The target was the 28 kDa Metastriate family member from Rhipicephalus zambeziensis.

Target sequence: MKGISLHLILYAAFYAAPPSAKGATHKLGEGVRLHAQVFYDDSFRNSSTERNDTFMRDHFNKIFASVQAYINKMQLMINISVANVTHNESLVVRDESGTDPLKIQPWKTLEKLREYAQDLNNSNDSIHYLFASREFYENETQTDDLHTNDTFCTGDASATIVHTVAFNYEFYKTATKMTLLTIGLSRPSLLTEEDKKKLQEAFRKCPKYSLKRNRREAGRRRKRGV

Starting binder sequence: MKTPEEKARELLEAYEPELSARERERILRFLASSGSGDVAALARILQAVLDEKERRIARAKARGLPGYESEEASQRALAEFLRRLRQ

A model of the two together, with the target as the first chain:
């Protein structure tokens, strides 16, 4: 009996259990922005029936709006915006033998993306995403998506490579996982007290957007309702 | 009494944020194929994936490659998925 209760407690946040009102008083991540710097390769573009720049920007805007909504439900109150959406096939590192053009060398690709991102000199609250629909293989074995560690809001560029297709309805969930891991969560499904302390320290290094503007706007709405 | 398919679906929902896209796709394919009595086959496939993931993580650590921590997160989730699937 006790073992069942332990499992349920561990997964309460995953099953979208209502957040505790006491947990909401902390407002972790408030004033923090995340700028999504988005790159996609030929394989991701080819997974889409529409490929023009306007469509791709709208698509990623919808995806990252869903990512923000999910993260905010966890009581992690960051604001996510898509800063750029760029097609860039040169970021992909393929199998050196060239025998399978559908395979990506994942660690070499992540390192290439990180180095490219470092040279772009975007703000420290940027994450650089490479979206691809090619399989991630290292030495004939398929790997998971990858991300940089302990880089968010530092001088080191934050980067992640994400395997997905353009219209998979699960796409935002994969992007959410990699966002949470890249900002420093140990698990993307549970915001532990240890994670909260780690994130609070990391977020202190981030630029902040104005809370006065948000409060002034909310106050205006209340006065107009009188 | 849950069917094997209902159990796998509940476990997928429990671990989906931590599983890789390919692991989720393999589980979804099992659910769609209606191999309802063949949980053991799914478990064998996922065990092979887990074993390879362990080897990949070990190689990445030995080479000083970045990013193996996301592999470790999905490794823990997949191991727990498999443990509960086999119960």
């Amino acid at each position: 009996m006790k073992g069942i209760s332990l499992h349920l407690i561990l997964y309460a946040a995953f099953y979208a259990a209502p957040p505790s009102a006491k947990g909401a008083t902390h407002k972790l991540g408030e004033g923090v922005r995340l700028h999504a710097q988005v790159f996609y390769d030929d394989s991701f573009r080819n997974s889409s029936t529409e490929r023009n720049d306007t469509f791709m920007r709208d698509h990623f805007n919808k995806i990252f709006a869903s990512v923000q909504a999910y993260i905010n439900k966890m009581q992690l109150m960051i604001n996510i915006s898509v800063a750029n959406v760029t097609h860039n096939e040169s970021l992909v590192v393929r199998d050196e033998s060239g025998t399978d053009p559908l395979k990506i060398q994942p660690w070499k690709t992540l390192e290439k993306l990180r180095e490219y991102a470092q040279d772009l000199n975007n703000s420290n609250d940027s994450i650089h995403y490479l979206f691809a629909s090619r399989e991630f293989y290292e030495n004939e074995t398929q790997t998971d998506d990858l991300h940089t560690n302990d880089t968010f809001c530092t001088g080191d560029a934050s980067a992640t490579i994400v395997h997905t297709v353009a219209f998979n309805y699960e796409f935002y969930k994969t992007a959410t996982k990699m966002t949470l891991l890249t900002i420093g969560l140990s698990r993307p499904s549970l915001l532990t007290e240890e994670d909260k302390k780690k994130l609070q320290e990391a977020f202190r290094k981030c630029p902040k957007y104005s809370l006065k503007r948000n409060r002034r706007e909310a106050g205006r709405r209340r006065k107009r309702g009188v | 009494m849950k069917t094997p398919e209902e159990k796998a679906r509940e476990l997928l929902e429990a671990y989906e944020p931590e599983l890789s896209a390919r692991e989720r796709e393999r589980i979804l394919r099992f659910l769609a194929s209606s191999g309802s009595g063949d949980v053991a086959a799914l478990a064998r496939i996922l065990q092979a994936v887990l074993d390879e993931k362990e080897r990949r993580i070990a190689r990445a650590k030995a080479r000083g490659l970045p990013g193996y921590e996301s592999e470790e997160a999905s490794q823990r989730a997949l191991a727990e998925f498999l443990r509960r699937l086999r119960q």

All structures and binding outcomes here are predictions from a modeled interface, not measurements.

The first step made the swaps R24F/G67N in the binder. R24 formed a salt bridge with target E170, while loop residue G67 only grazed target W107, L146, H147 and N149. The variant was predicted to bind worse and was dropped. It could not be placed reliably on the target, perhaps because it lost a charge pair or a flexible glycine.

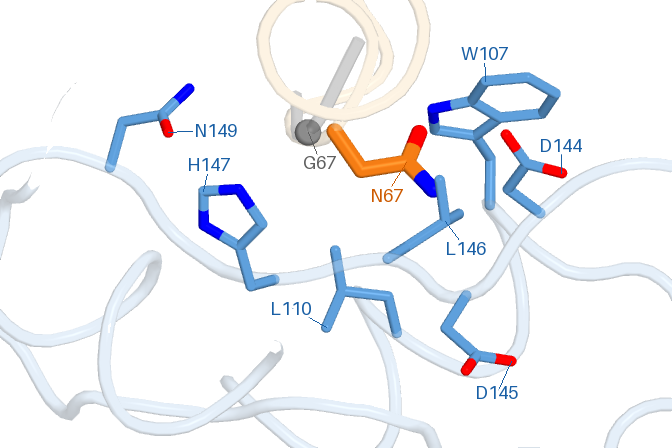
G67N overlaid on the parent pose near target W107, H147 and N149, with the old side chain gray, the new one orange and target residues blue. Only one of the repeated predictions is pictured each time, with dashes for its possible hydrogen bonds; the text counts only contacts that most of the models share.

Step 2 tested E16Y/G67L. In helix 1, E16 paired with target K173 but also lay near the like-charged target E170. The calculation disfavored the variant and left its position uncertain. Any relief of repulsion may have been outweighed by the lost salt bridge or by bulk at position 67.

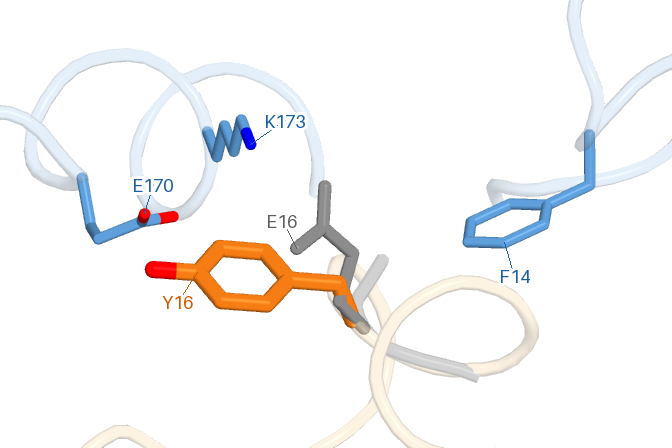
E16Y overlaid on the parent pose near target F14, E170 and K173.

Step 3 introduced R22D/R56V. R22 formed a salt bridge with target E135 and a hydrogen bond with target Q142, whose backbone also bonded to binder R56. A weaker binder was expected, and no dependable pose emerged. Aspartate could repel target E135, and a valine side chain cannot donate a hydrogen bond, so either swap might have been responsible.

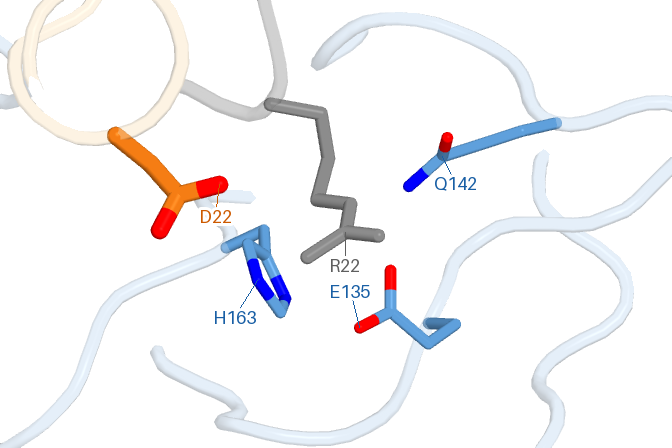
R22D overlaid on the parent pose near target E135, Q142 and H163.

In step 4, P17F/A21P replaced a proline resting against target S189 and an alanine skimming target H163 and T174. Predicted binding was about the same, and the parent sequence stayed. F17 reached target Y70, Y172, K173 and T176, and P21 remained marginal. Binder E18 lost its backbone hydrogen bond to target K177, possibly offsetting the aromatic packing.

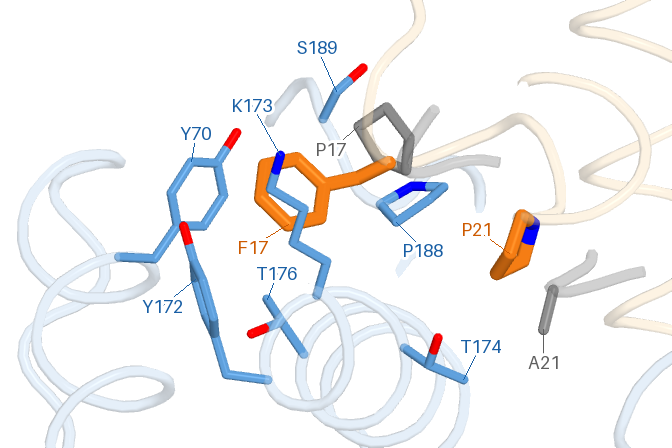
P17F/A21P with target Y70, Y172, K173, T174 and T176.

Step 5 combined E16R/E71H. Besides the E16 salt bridge, this affected E71 in helix 4, which lay against target T143 and D144 and bonded to the latter's backbone despite their shared charge. By the model, the variant was less likely to bind. Its placement was unresolved, but arginine facing target K173 could have turned attraction into repulsion.

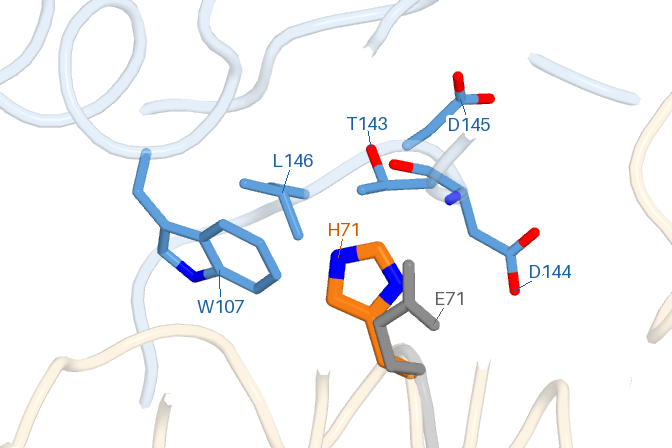
E71H overlaid on the parent pose near target T143, D144 and D145.

Step 6 tried E18Y/G67T. E18 lay along target P188, with a salt bridge to target R187, a hydrogen bond to target S189 and a backbone bond to target K177. The pair was disfavored by the calculation, which found no reliable arrangement. Tyrosine could not preserve the charge pair. Every replacement of G67 had now fared worse, though always alongside another swap.

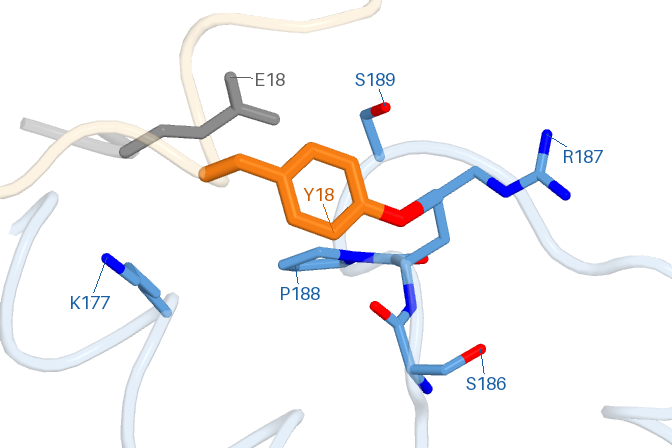
E18Y with target K177, R187, P188 and S189.

The swaps in step 7 were E13H/L19E. E13 had no persistent target contact, and loop residue L19 only brushed target K177. Binding was predicted to be worse, with an uncertain pose, so the starting design remained the parent sequence. The contacts did not explain this result.

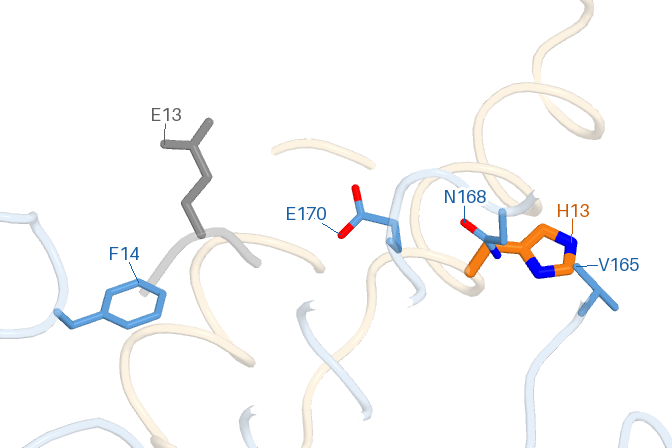
E13H overlaid on the parent pose near target F14, V165, N168 and E170.

Step 8 made E25F/L65R. E25 in helix 2 made no lasting contact, and loop residue L65 leaned on target W107. The variant was predicted to bind better and became the parent sequence. F25 settled against target V165, while R65 kept the tryptophan contact and added a salt bridge to target E138. Either the hydrophobic contact or the new charge pair may have helped, despite lost polar bonds from binder R63, P66 and E69.

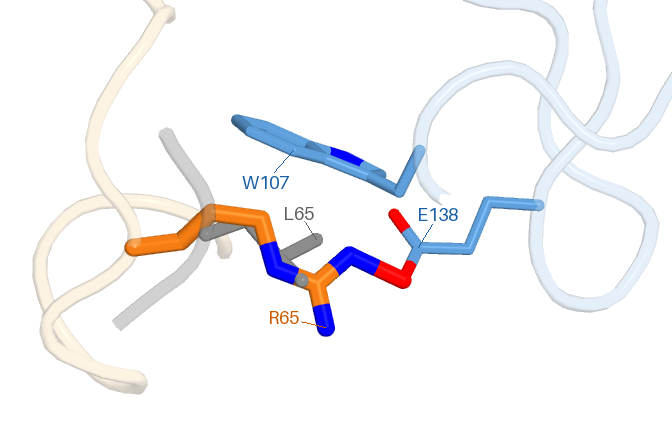
L65R with target W107 and E138, the old binder overlaid on the new pose.

Step 9 tested E18R/R56K. E18 still bridged to target R187, and R56 in helix 3 lay against target T141 and Q142, bonding to the latter's backbone. A far weaker binder was expected, and the model could not position it with confidence. Charge reversal beside target R187 was a plausible cause, although K56 might have contributed.

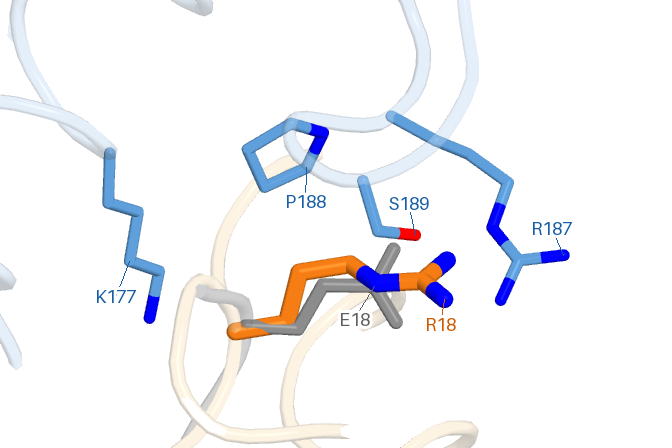
E18R overlaid on the parent pose near target K177, R187, P188 and S189.

Step 10 introduced R24L/P66Y. R24 now touched target K173 and hydrogen-bonded to target T174, while P66 rested on target W107. The model judged the variant less likely to bind and gave no trustworthy pose. Like phenylalanine earlier, leucine removed the polar group at position 24, but the effect could not be separated from that of Y66.

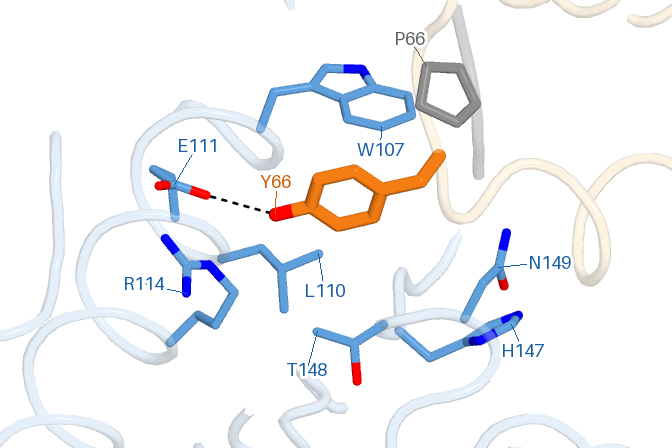
P66Y with target W107, L110, H147 and N149.

In step 11, R22H alone replaced the arginine that paired with target E135 and touched target Q142. Predicted binding was essentially unchanged, and the swap was not kept. H22 gave up the salt bridge but packed and hydrogen-bonded with target Q142, while binder P66 lost contact with target W107. The salt bridge therefore seemed dispensable when another polar contact took its place.

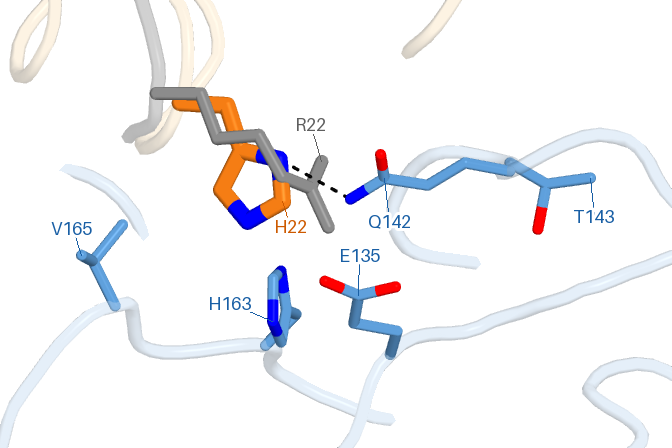
R22H with target E135, Q142 and H163.

Step 12 made the single swap R56Q, at the residue contacting target T141 and Q142. The calculation favored it, and it entered the parent sequence. Q56 retained the bond to the target Q142 backbone and lay against target T141 and T143, while binder R63 regained its salt bridge to target E138. A compact, neutral hydrogen-bond donor apparently suited this polar loop.

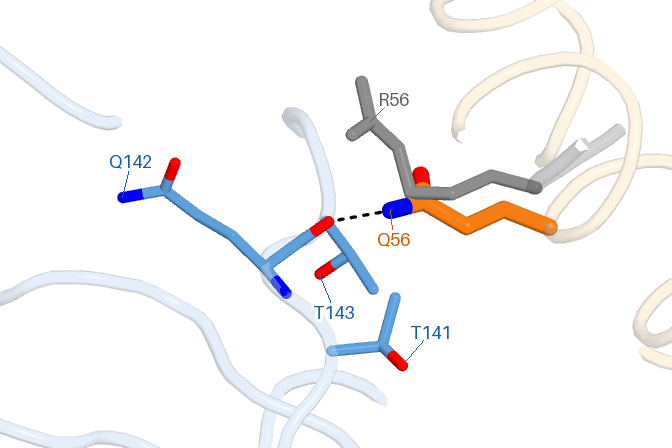
R56Q with target T141, Q142 and T143.

Step 13 paired E71S/A73V in helix 4. E71 bonded to the backbone of the like-charged target D144, and A73 touched target P188. The variant was expected to be a stronger binder, and both swaps were carried forward. S71 hydrogen-bonded to target D144 without the repulsion, and V73 contacted both target K177 and P188. Charge relief, fuller packing or both could account for the gain, even though binder E23 now lay near target D144.

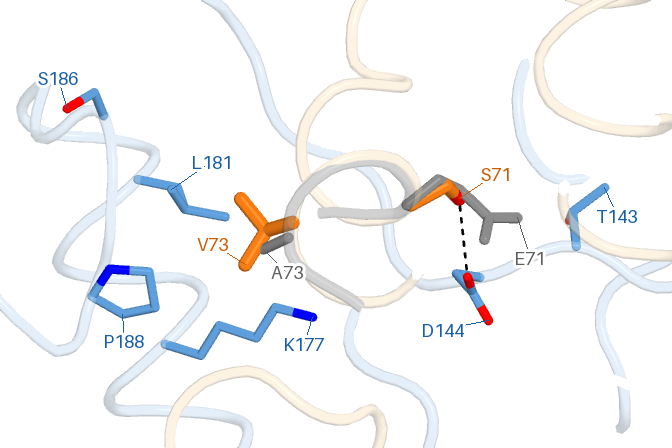
E71S/A73V with target D144, K177, L181 and P188.

Step 14 tried V39L/P66R. V39 in helix 3 had no stable target contact, whereas P66 rested on target W107 and bonded to it through the backbone. By the model, this variant was more likely to bind, and it became the parent sequence. L39 remained off the interface, and R66 kept only the backbone bond. However, binder G67 gained a backbone-to-backbone bond with target H147, binder E69 touched that histidine, and binder E80 paired with target R187. The benefit may thus have been indirect, perhaps through a resettled loop.

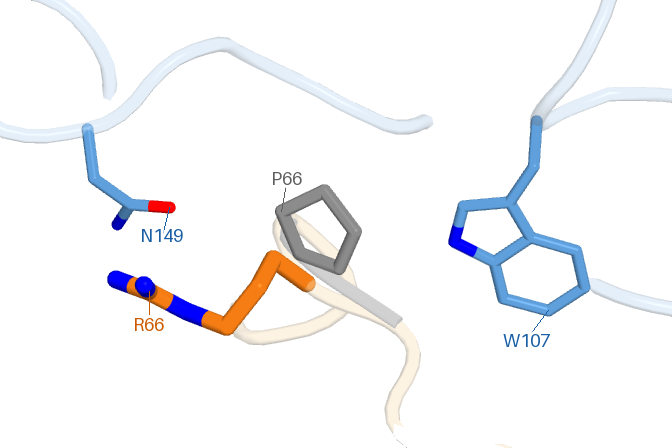
P66R with target W107 and N149.

Step 15 made V73K, replacing a valine nestled against target K177, L181 and P188. Binding was predicted to be far worse, and no credible pose was found. A long, charged side chain probably suited this largely nonpolar patch poorly, particularly beside the target's own lysine.

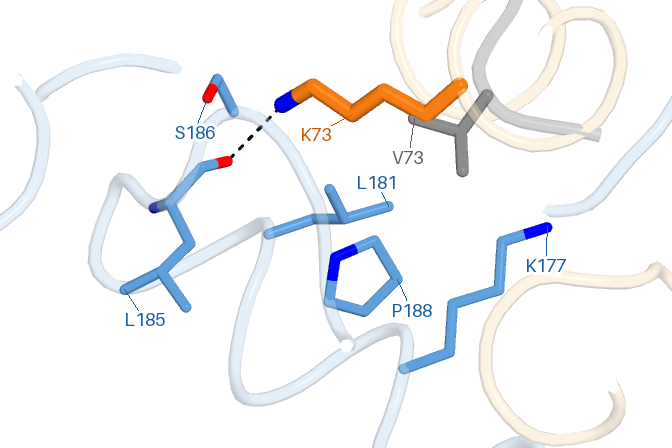
V73K with target K177, L181 and P188.

Step 16 combined R59A/R76E. R59 hydrogen-bonded to target T141, and R76 made only glancing contact with target S186 and R187. The pair was predicted to bind better and joined the parent sequence. A59 scarcely reached target T141, but E76 formed a salt bridge with target R187. Binder E69 traded packing for a hydrogen bond to target H147, while binder S71 lost its bond to target D144 and binder V73 its contact with target L181. The new charge pair was a likely contributor, though neither swap was tested alone.

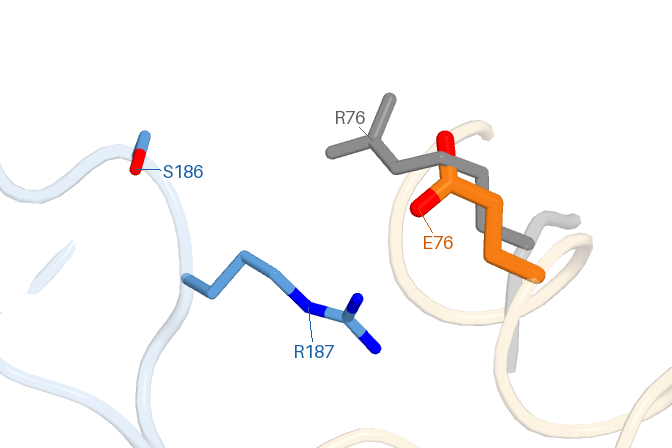
R76E with target S186 and R187.

Step 17 tested E18R/S74A. E18 retained its bonds to target K177, R187 and S189, while S74 only skimmed target D144 and K177. The calculation strongly disfavored the variant, and it was discarded. R18 still lay along target P188 and S189 but lost those bonds and faced target R187 with like charge. A74 stayed peripheral, and binder contacts with target E138 and H147 were lost. Together with step 9, this suggested that position 18 tolerated positive charge poorly.

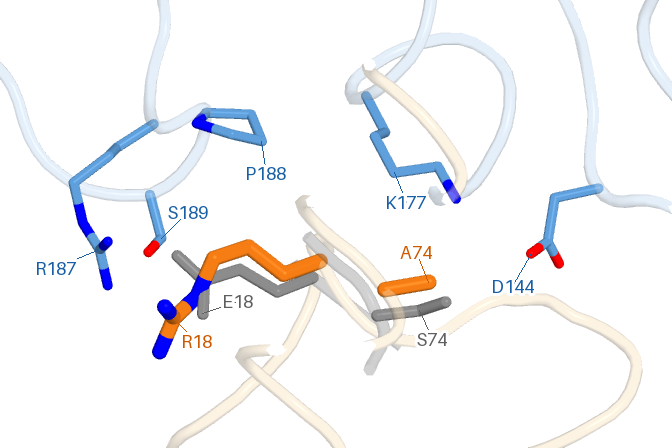
E18R/S74A with target D144, K177, R187, P188 and S189.

The best design came from step 16 and carried E25F/V39L/R56Q/R59A/L65R/P66R/E71S/A73V/R76E. It had a confidently modeled interface and was predicted to bind far better than the starting design.

Final binder sequence: MKTPEEKARELLEAYEPELSARERFRILRFLASSGSGDLAALARILQAVLDEKERQIAAAKARGRRGYESSEVSQEALAEFLRRLRQ

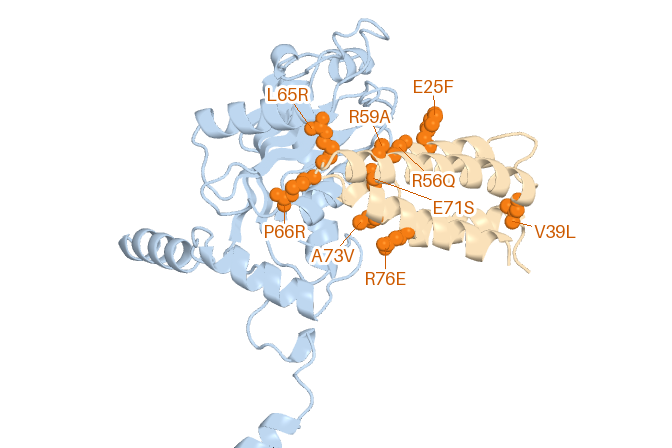
The final complex, with the target pale blue, the binder pale orange and side chains that differ from the start shown as orange spheres.

Overall, the predictions favored acidic binder residues at 18 and 76 facing target R187, and at 16 facing target K173. They favored a small hydrophobic side chain at 73 against target K177 and P188, and a neutral polar one at 56 along target Q142 and T143. The preferred designs also placed phenylalanine at 25 on target V165, arginine at 65 against target W107 and E138, and serine instead of glutamate at 71 near target D144. They retained glycine at 67 for the backbone approach to target H147, and a hydrogen-bond donor at 22 and 24. Most of these preferences rested on paired swaps. The clearest features to avoid were lysine at 73 and arginine at 18, with weaker evidence against acid at 22, nonpolar residues at 24 and any side chain at 67.